Substitutions in a nanobody designed against ParE toxin

The target was the ParE toxin of the parDE type II toxin-antitoxin system from Flavobacterium.

Target sequence: MKYEIIYLPLVYEDIKETNDFYNSRVKGLGKEFVASVKHEFKTILQNTLLFEIKYKNTRIAYTKRFPFGIHFEIQENTNRIVVKGVYHTSRNSEIWYER

Starting nanobody, numbered sequentially along the chain like the target: QVQLQESGGGLVQAGGSLRLSCAASERIIRYYPMGWFRQAPGREREFLAQIRRSGTRTYYAESVKDRTTISRDNAKNTVYLEMNNLNADDTGIYFCAAAPFSGFDRVEDVEYWGQGTQVTVSS

Predicted starting complex, target first:
Amino acid sequence: MKYEIIYLPLVYEDIKETNDFYNSRVKGLGKEFVASVKHEFKTILQNTLLFEIKYKNTRIAYTKRFPFGIHFEIQENTNRIVVKGVYHTSRNSEIWYER
Amino acid sequence: QVQLQESGGGLVQAGGSLRLSCAASERIIRYYPMGWFRQAPGREREFLAQIRRSGTRTYYAESVKDRTTISRDNAKNTVYLEMNNLNADDTGIYFCAAAPFSGFDRVEDVEYWGQGTQVTVSS
Repeated sequence: MKYEIIYLPLVYEDIKETNDFYNSRVKGLGKEFVASVKHEFKTILQNTLLFEIKYKNTRIAYTKRFPFGIHFEIQENTNRIVVKGVYHTSRNSEIWYER
Repeated sequence: QVQLQESGGGLVQAGGSLRLSCAASERIIRYYPMGWFRQAPGREREFLAQIRRSGTRTYYAESVKDRTTISRDNAKNTVYLEMNNLNADDTGIYFCAAAPFSGFDRVEDVEYWGQGTQVTVSS
């Protein structure tokens, strides 16, 4: 067992807001978004060192089918991956520091 | 059909406060982060504040953050802007806005605009 994924509280809100929005546009699209995020969590767990630090010990993994970045930190001392946010790639980077 | 409708504008004394309301359709309240912009005469429309769909997080333009509050009451389909200590530079048209994803602060990010409400600050 290499890393445990921990989510900051607002990450659930990030995912739910986007899921609900996509479902409001196309029935079932939110489920596809969530699946894409889950797939990228697997990629992070299998390839943690492939993601370089972008800011403040934070790395970004991008979903493949949706324009979103998963912002996370690796805590080597505790073998944890801390997910900080799931943000749309074209939005203002100032929201990255709200966490 | 009207999606966003602002109210509460008018003439305000310098040093006073404004409190604006934005009535939004149920669909917009349910699915959208929302915000406020304003446009002074001869200037571009500028971001003031945004609030996430759930109301748990807010973000403010630096120039107004210490005197401005955005809030939402989803049961009433309404978003509010309160701004204190007004001065002449606060005169302009105030617009309610809705955008598909959090983190918007540009005009091109906005999907729905209200008609705007005039606020005039007198000395």

All structures and outcomes here were computed, not measured, with each effect judged by comparing predicted interfaces.

The first trial made Tyr31Asn + Thr58Gly in the starting design, the initial reference. In CDR1, Tyr31 lay against Asp20 and Ser24 of a target helix, while Thr58 in CDR2 grazed target Glu98. The pair was predicted to weaken affinity greatly. The variant could not be placed reliably; losing the ring's cover over the helix may have mattered, as may glycine's flexibility.

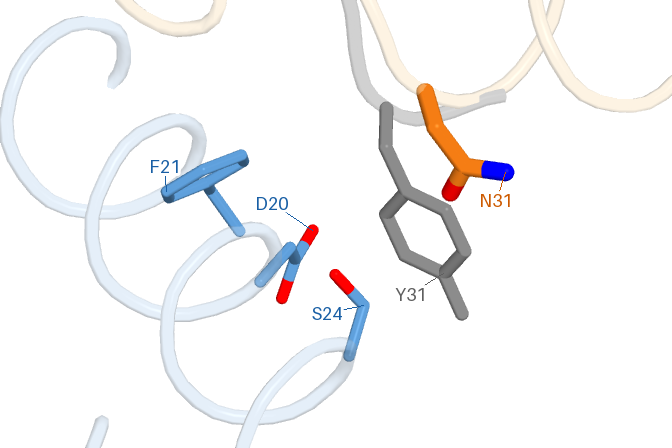
Tyr31Asn near target Asp20, Phe21 and Ser24, with the old side chain gray, the new one orange and target residues blue. In every panel, a dashed line is a polar contact in that particular model; the description keeps to bonds found in a majority of the models.

Trial 2 made Phe101Leu + Phe104Arg in CDR3. Phe101 nestled among target Phe21, Tyr22, Phe68, His88 and Arg91, and Phe104 just reached Arg91. With these in place, predicted binding fell steeply. No dependable pose emerged. Leucine may have fitted the aromatic cluster poorly, or the new positive charge may have been unwelcome near Arg91.

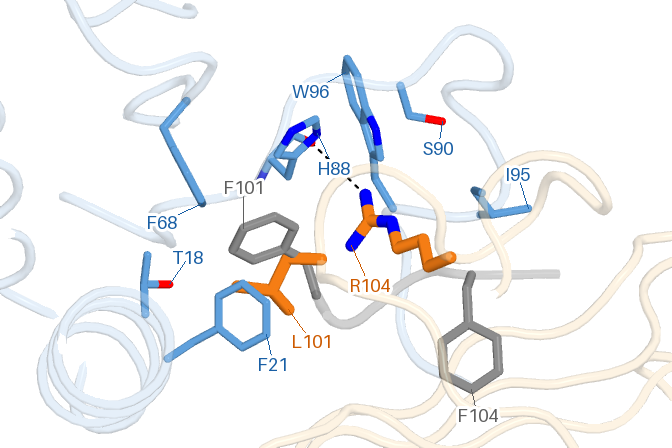
Phe101Leu + Phe104Arg, with target Phe21, Phe68, His88 and Trp96.

Trial 3 made Thr56Arg + Phe101Pro. Thr56 in CDR2 hydrogen-bonded to target Glu13, and Phe101 occupied the same aromatic cluster. In predicted binding the advantage went to the variant, which became the reference. The pose shifted: Arg56 formed a salt bridge with Glu13 and leaned on target Leu10, while Pro101 met target Thr18 and Phe21. Binder Tyr31, Pro33 and Arg52 gained helix contacts, although CDR3 lost hydrogen bonds to target Asn92. Charge pairing and a compact, stiffer CDR3 could both have helped.

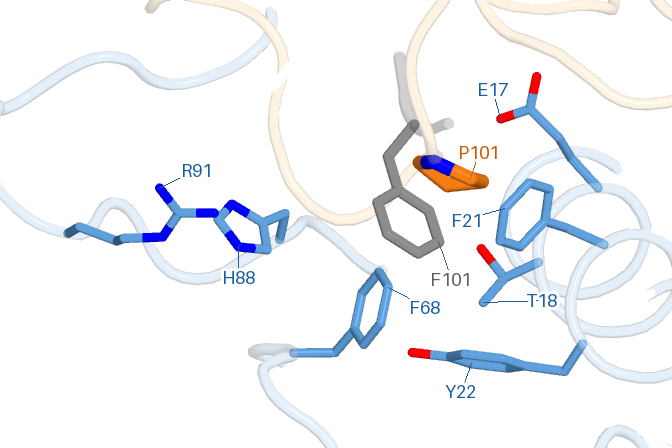
Phe101Pro, with target Thr18, Phe21, Tyr22 and Phe68.

Trial 4 made Arg30Lys + Arg52Lys. Arg30 in CDR1 had no lasting target contact, whereas Arg52 in CDR2 was salt-bridged to target Glu17. The pair improved predicted affinity and was carried forward. Lys30 stayed clear of the target, and Lys52 touched Glu17 without the salt bridge, so the contacts did not explain the gain.

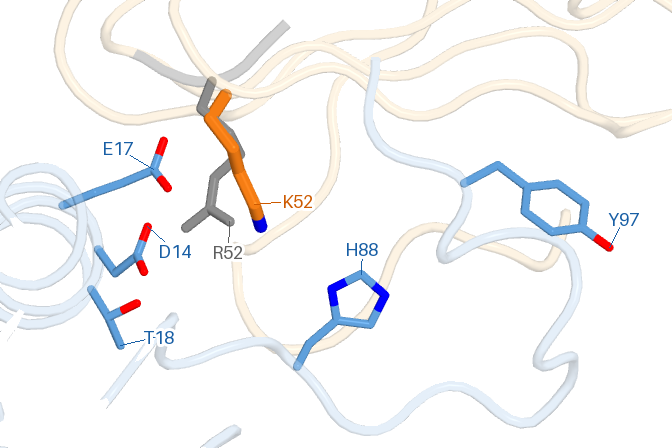
Arg52Lys, with target Asp14, Glu17 and Thr18.

Trial 5 made Tyr59Met + Gly103Asn. Tyr59 in CDR2 rested on target Tyr97 and Glu98, and Gly103 in CDR3 brushed target His88. With both in place, predicted binding stayed about level, and the reference stood. Met59 touched target Trp96, and Asn103 hydrogen-bonded to target Glu94, Trp96 and the His88 backbone. Those bonds may only have repaid the cost of shedding water or losing the ring at 59.

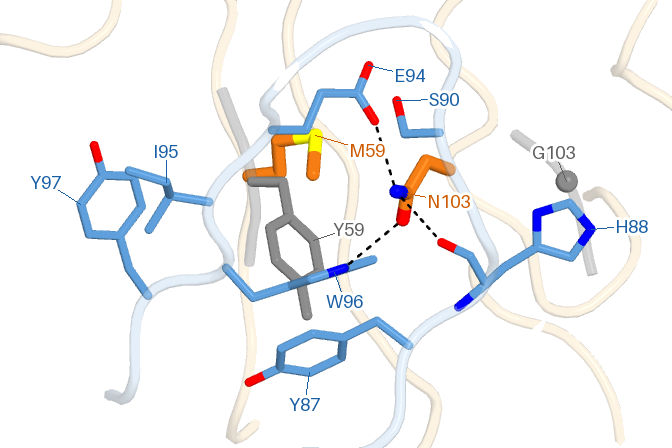
Tyr59Met + Gly103Asn, with target His88, Glu94, Trp96 and Tyr97.

Trial 6 made Arg53Asn + Pro100Glu. Arg53 in CDR2 lay along target Glu17 and formed a salt bridge with target Asp20, while Pro100 in CDR3 sat against target Phe21. Predicted binding strongly favored the reference. The variant had no reliable pose, plausibly because it gave up a charge pair and brought a carboxylate to a hydrophobic ring.

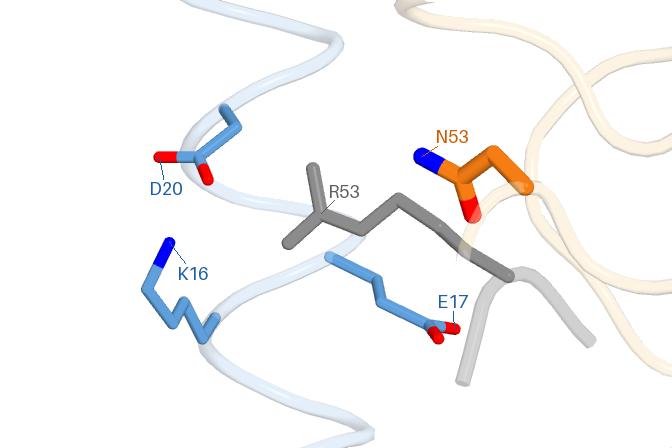
Arg53Asn, with target Lys16, Glu17 and Asp20.

Trial 7 made Pro101Val + Ser102Tyr. Pro101 touched target Thr18 and Phe21, and Ser102 touched target Pro67 and Phe68. The predicted result was a large loss of affinity. The complex could not be modelled with confidence; valine lacks proline's backbone restraint, and tyrosine may have been too bulky.

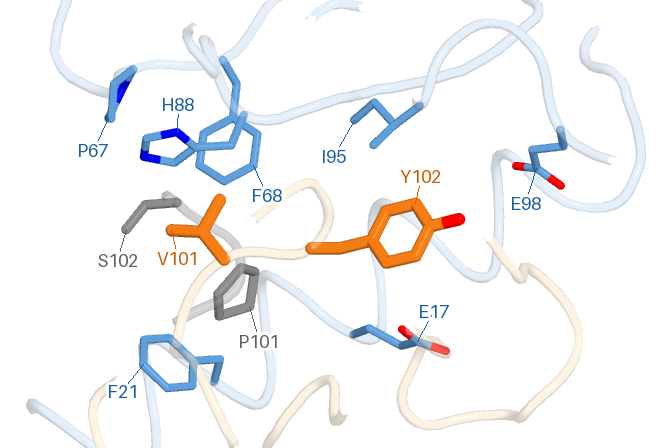
Pro101Val + Ser102Tyr, with target Phe21, Pro67 and Phe68.

Trial 8 made Arg27Asn + Tyr59Phe. Arg27 in CDR1 skimmed target Ser24, and Tyr59 still rested on target Tyr97 and Glu98. With these in place, predicted binding rose, and the variant became the reference. Asn27 made no steady contact, but Phe59 lay against target Tyr87, Trp96 and Glu98. The binder's framework Phe47 also reached Trp96, and its Thr58 and Tyr60 formed backbone hydrogen bonds with target Arg99 and Tyr97, respectively. Removing the hydroxyl may have let the ring settle among the aromatics and draw in the target's tail.

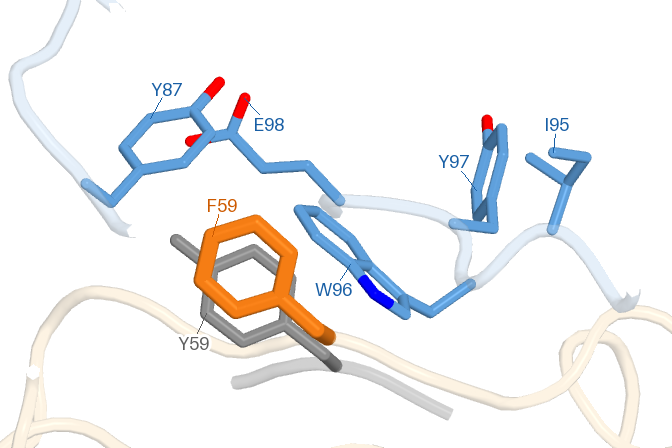
Tyr59Phe, with target Tyr87, Trp96, Tyr97 and Glu98.

Trial 9 made Asn27Arg + Lys52Arg. Asn27 was free of the target, and Lys52 touched target Glu17. Against the reference, predicted binding was roughly a tie, so neither was kept. Arg27 again skimmed target Ser24, and Arg52 recovered its salt bridge with Glu17. Unless the two effects cancelled, this suggested that either basic residue served at 52 and that Phe59 had supplied the previous gain.

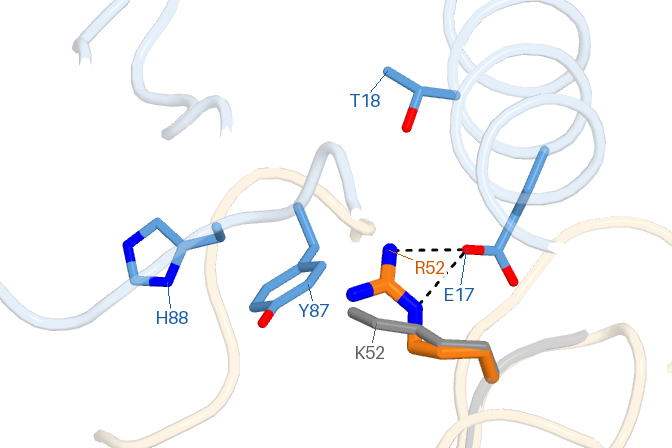
Lys52Arg, with target Glu17, Thr18, Tyr87 and His88.

Trial 10 made Pro33Tyr + Phe104Leu. Pro33 in CDR1 sat against target Glu17, and Phe104 made glancing contact with target His88. Affinity was predicted to weaken sharply. Tyr33 hydrogen-bonded to Glu17 and Leu104 grazed target Ile95, but the pose moved, and binder Lys52 and Arg53 lost contacts with Glu17. The larger ring may have pushed CDR2 out of position.

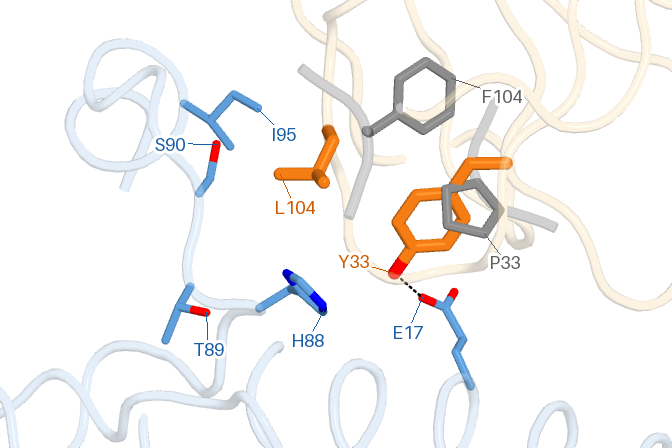
Pro33Tyr + Phe104Leu, with target Glu17, His88 and Ile95.

Trial 11 made Arg56Thr + Pro101Phe. Arg56 touched target Leu10 and was salt-bridged to Glu13, while Pro101 fitted against target Glu17, Thr18, Phe21 and Phe68. With the original residues restored, predicted binding dropped a long way. No trustworthy pose remained, which suggested that the interface depended on the pair from trial 3, without showing which member mattered more.

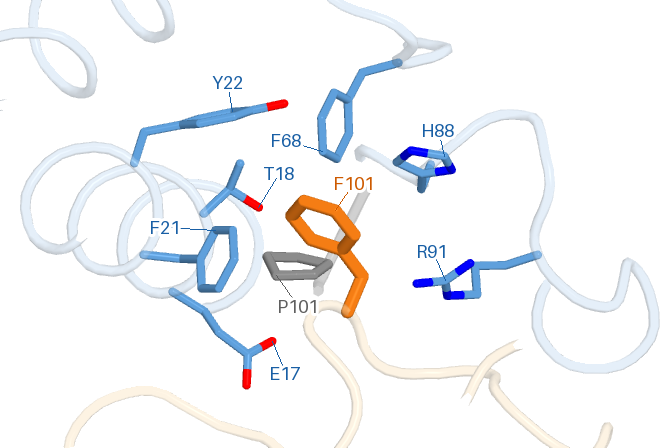
Pro101Phe, with target Glu17, Thr18, Phe21 and Phe68.

Trial 12 made Arg53Gly + Asp105Asn. Arg53 still paired with target Asp20, and Asp105 in CDR3 now hydrogen-bonded to target Ser90, Trp96 and the Asn92 backbone. The reference held a wide advantage in predicted binding. The variant found no convincing placement. Glycine cannot make the salt bridge, and asparagine is a weaker hydrogen-bond acceptor than aspartate, so either could have been responsible.

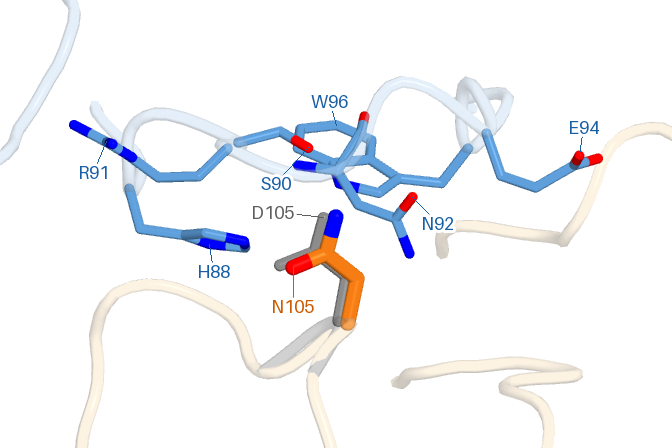
Asp105Asn laid onto the reference pose, with target Ser90, Asn92 and Trp96.

Trial 13 made Gln50Asp + Asp105Val. Gln50 in CDR2 only brushed target His88, while Asp105 held its hydrogen bonds to the target. The pair greatly weakened predicted affinity. Asp50 formed a salt bridge with target Arg91, which Val105 also touched, but this apparently could not make up for the hydrogen bonds that valine was unable to form.

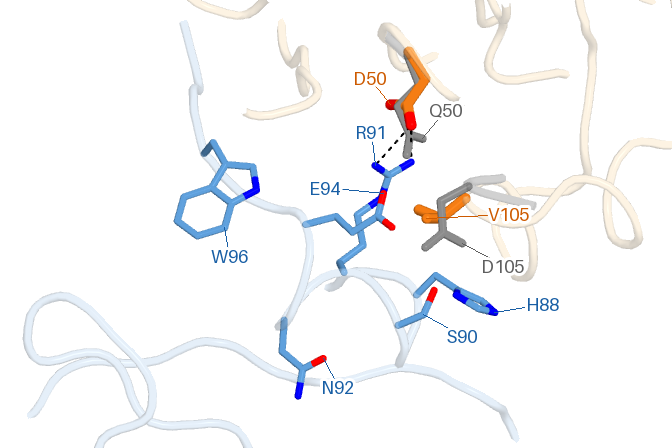
Gln50Asp + Asp105Val, with target His88, Ser90, Arg91 and Trp96.

Trial 14 made Pro33Ala + Arg57Phe. Pro33 touched target Glu17. Arg57 in CDR2 lay against target Leu10 and Tyr87, formed salt bridges with Asp14 and Glu98, and hydrogen-bonded to the Lys84 backbone. With both substitutions in place, predicted binding fell heavily. In a shifted pose, Ala33 lost touch with the target, Phe57 lay on target Pro9, Leu10 and Glu13, and binder Arg56 lost its salt bridge. A neutral ring probably could not tie the target's acidic helix and tail together as arginine had.

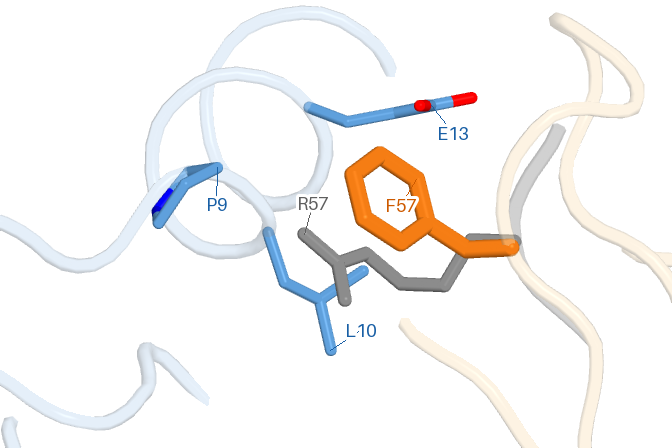
Arg57Phe, with the reference binder laid onto the new pose near target Pro9, Leu10 and Glu13.

Trial 15 made Ser54Asp + Asp105Tyr. Ser54 in CDR2 hydrogen-bonded to target Glu13, and Asp105 was anchored at target Ser90, Asn92 and Trp96. The comparison of predicted binding went firmly to the reference. The variant's pose was unreliable. Asp54 would probably repel Glu13, and tyrosine would be a bulky stand-in for the carboxylate at 105.

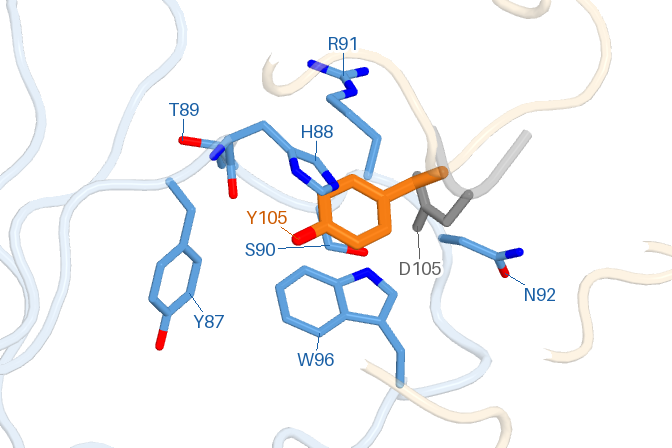
Asp105Tyr laid onto the reference pose, with target Ser90, Arg91, Asn92 and Trp96.

Trial 16 made Phe59Thr + Asp105Asn. Phe59 sat among target Tyr87, Trp96 and Glu98, and Asp105 also bore on Trp96. Predicted affinity was much weaker. Thr59 touched target Ile95, which Asn105 only grazed. The binder's Phe47 left Trp96, and the backbone bonds from its Thr58 and Tyr60 disappeared, suggesting that the grip on the tail had loosened.

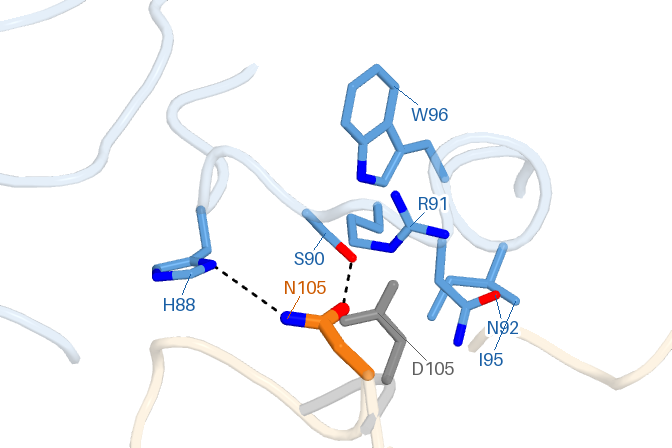
Asp105Asn, with target Ser90, Asn92, Ile95 and Trp96.

Trial 17 made Thr58Ala + Pro101Phe. Thr58 was bonded backbone to backbone with target Arg99, and Pro101 fitted between the target helix and Phe68. With these in place, predicted binding fell markedly. Ala58 kept the backbone bond. Phe101 reached target Tyr22 and His88, but binder Tyr31 lost target Asp20 and Phe21, and binder Phe47 lost target Trp96. The large ring probably won local contacts at the expense of the wider fit.

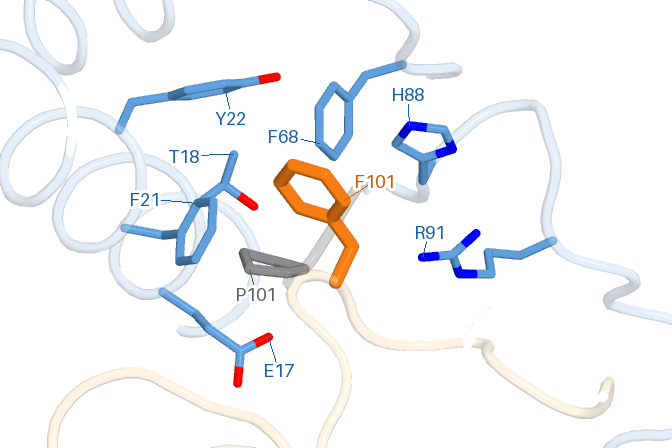
Pro101Phe, with target Thr18, Phe21, Tyr22, Phe68 and His88.

Trial 18 made Pro101Phe + Asp105Thr. Pro101 touched the target helix and Phe68, and Asp105 bonded to target Ser90, Asn92 and Trp96. The reference came out far ahead in predicted binding. Phe101 regained its starting contacts, while Thr105 hydrogen-bonded only to Asn92. Binder Tyr31 and Phe47 lost the same contacts as in trial 17, pointing to the shared Phe101 as a likely cause.

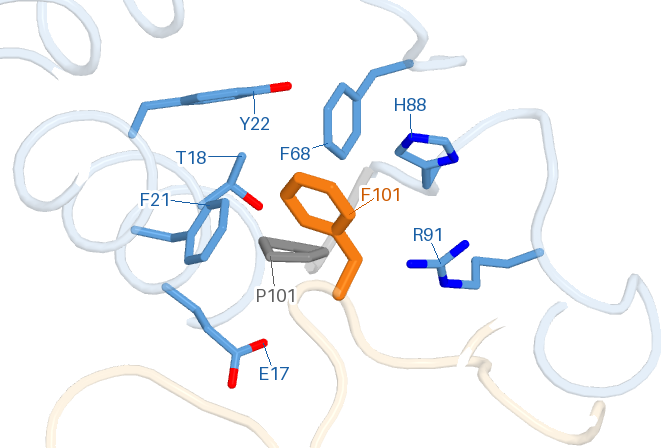
Pro101Phe, with target Phe21, Tyr22, Phe68, His88 and Arg91.

The best design was the trial 8 variant, carrying Arg27Asn + Arg30Lys + Arg52Lys + Thr56Arg + Tyr59Phe + Phe101Pro. It had a confidently modelled interface and was predicted to bind far better than the starting design.

Final sequence: QVQLQESGGGLVQAGGSLRLSCAASENIIKYYPMGWFRQAPGREREFLAQIKRSGRRTFYAESVKDRTTISRDNAKNTVYLEMNNLNADDTGIYFCAAAPPSGFDRVEDVEYWGQGTQVTVSS

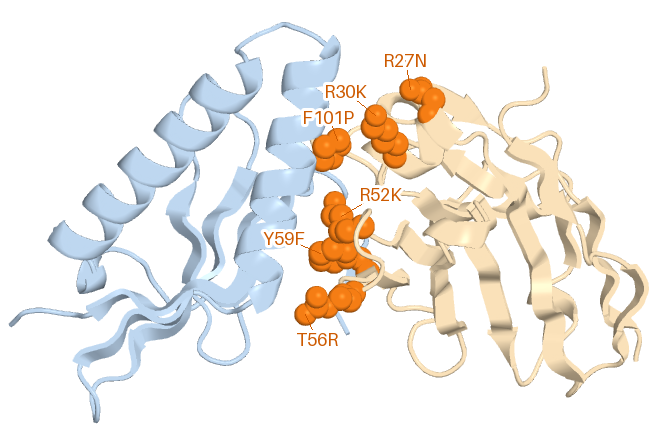
The final complex, with the target pale blue, the binder pale orange and side chains that differ from the start as orange spheres.

Because substitutions always came in pairs, individual preferences remain inferences. The predictions favor a basic CDR2 facing this target's acidic residues: binder Arg53 at target Asp20, Arg56 at Glu13, and Arg57 between Asp14 and Glu98, with lysine or arginine at 52 and a small hydrogen-bond donor at 54. Around target Glu17 and Phe21, they favor the binder's Tyr31 and compact prolines at 33, 100 and 101. Along the target's tail, they favor binder Phe59 and Phe47 against Trp96, backbone pairing through 58 and 60, and Asp105 accepting hydrogen bonds from target Ser90, Asn92 and Trp96. They argue against added bulk at binder positions 33, 101 and 102, acids at 54 or 100, removing the charge at 53, 57 or 105, and trading the overall fit for extra local contacts.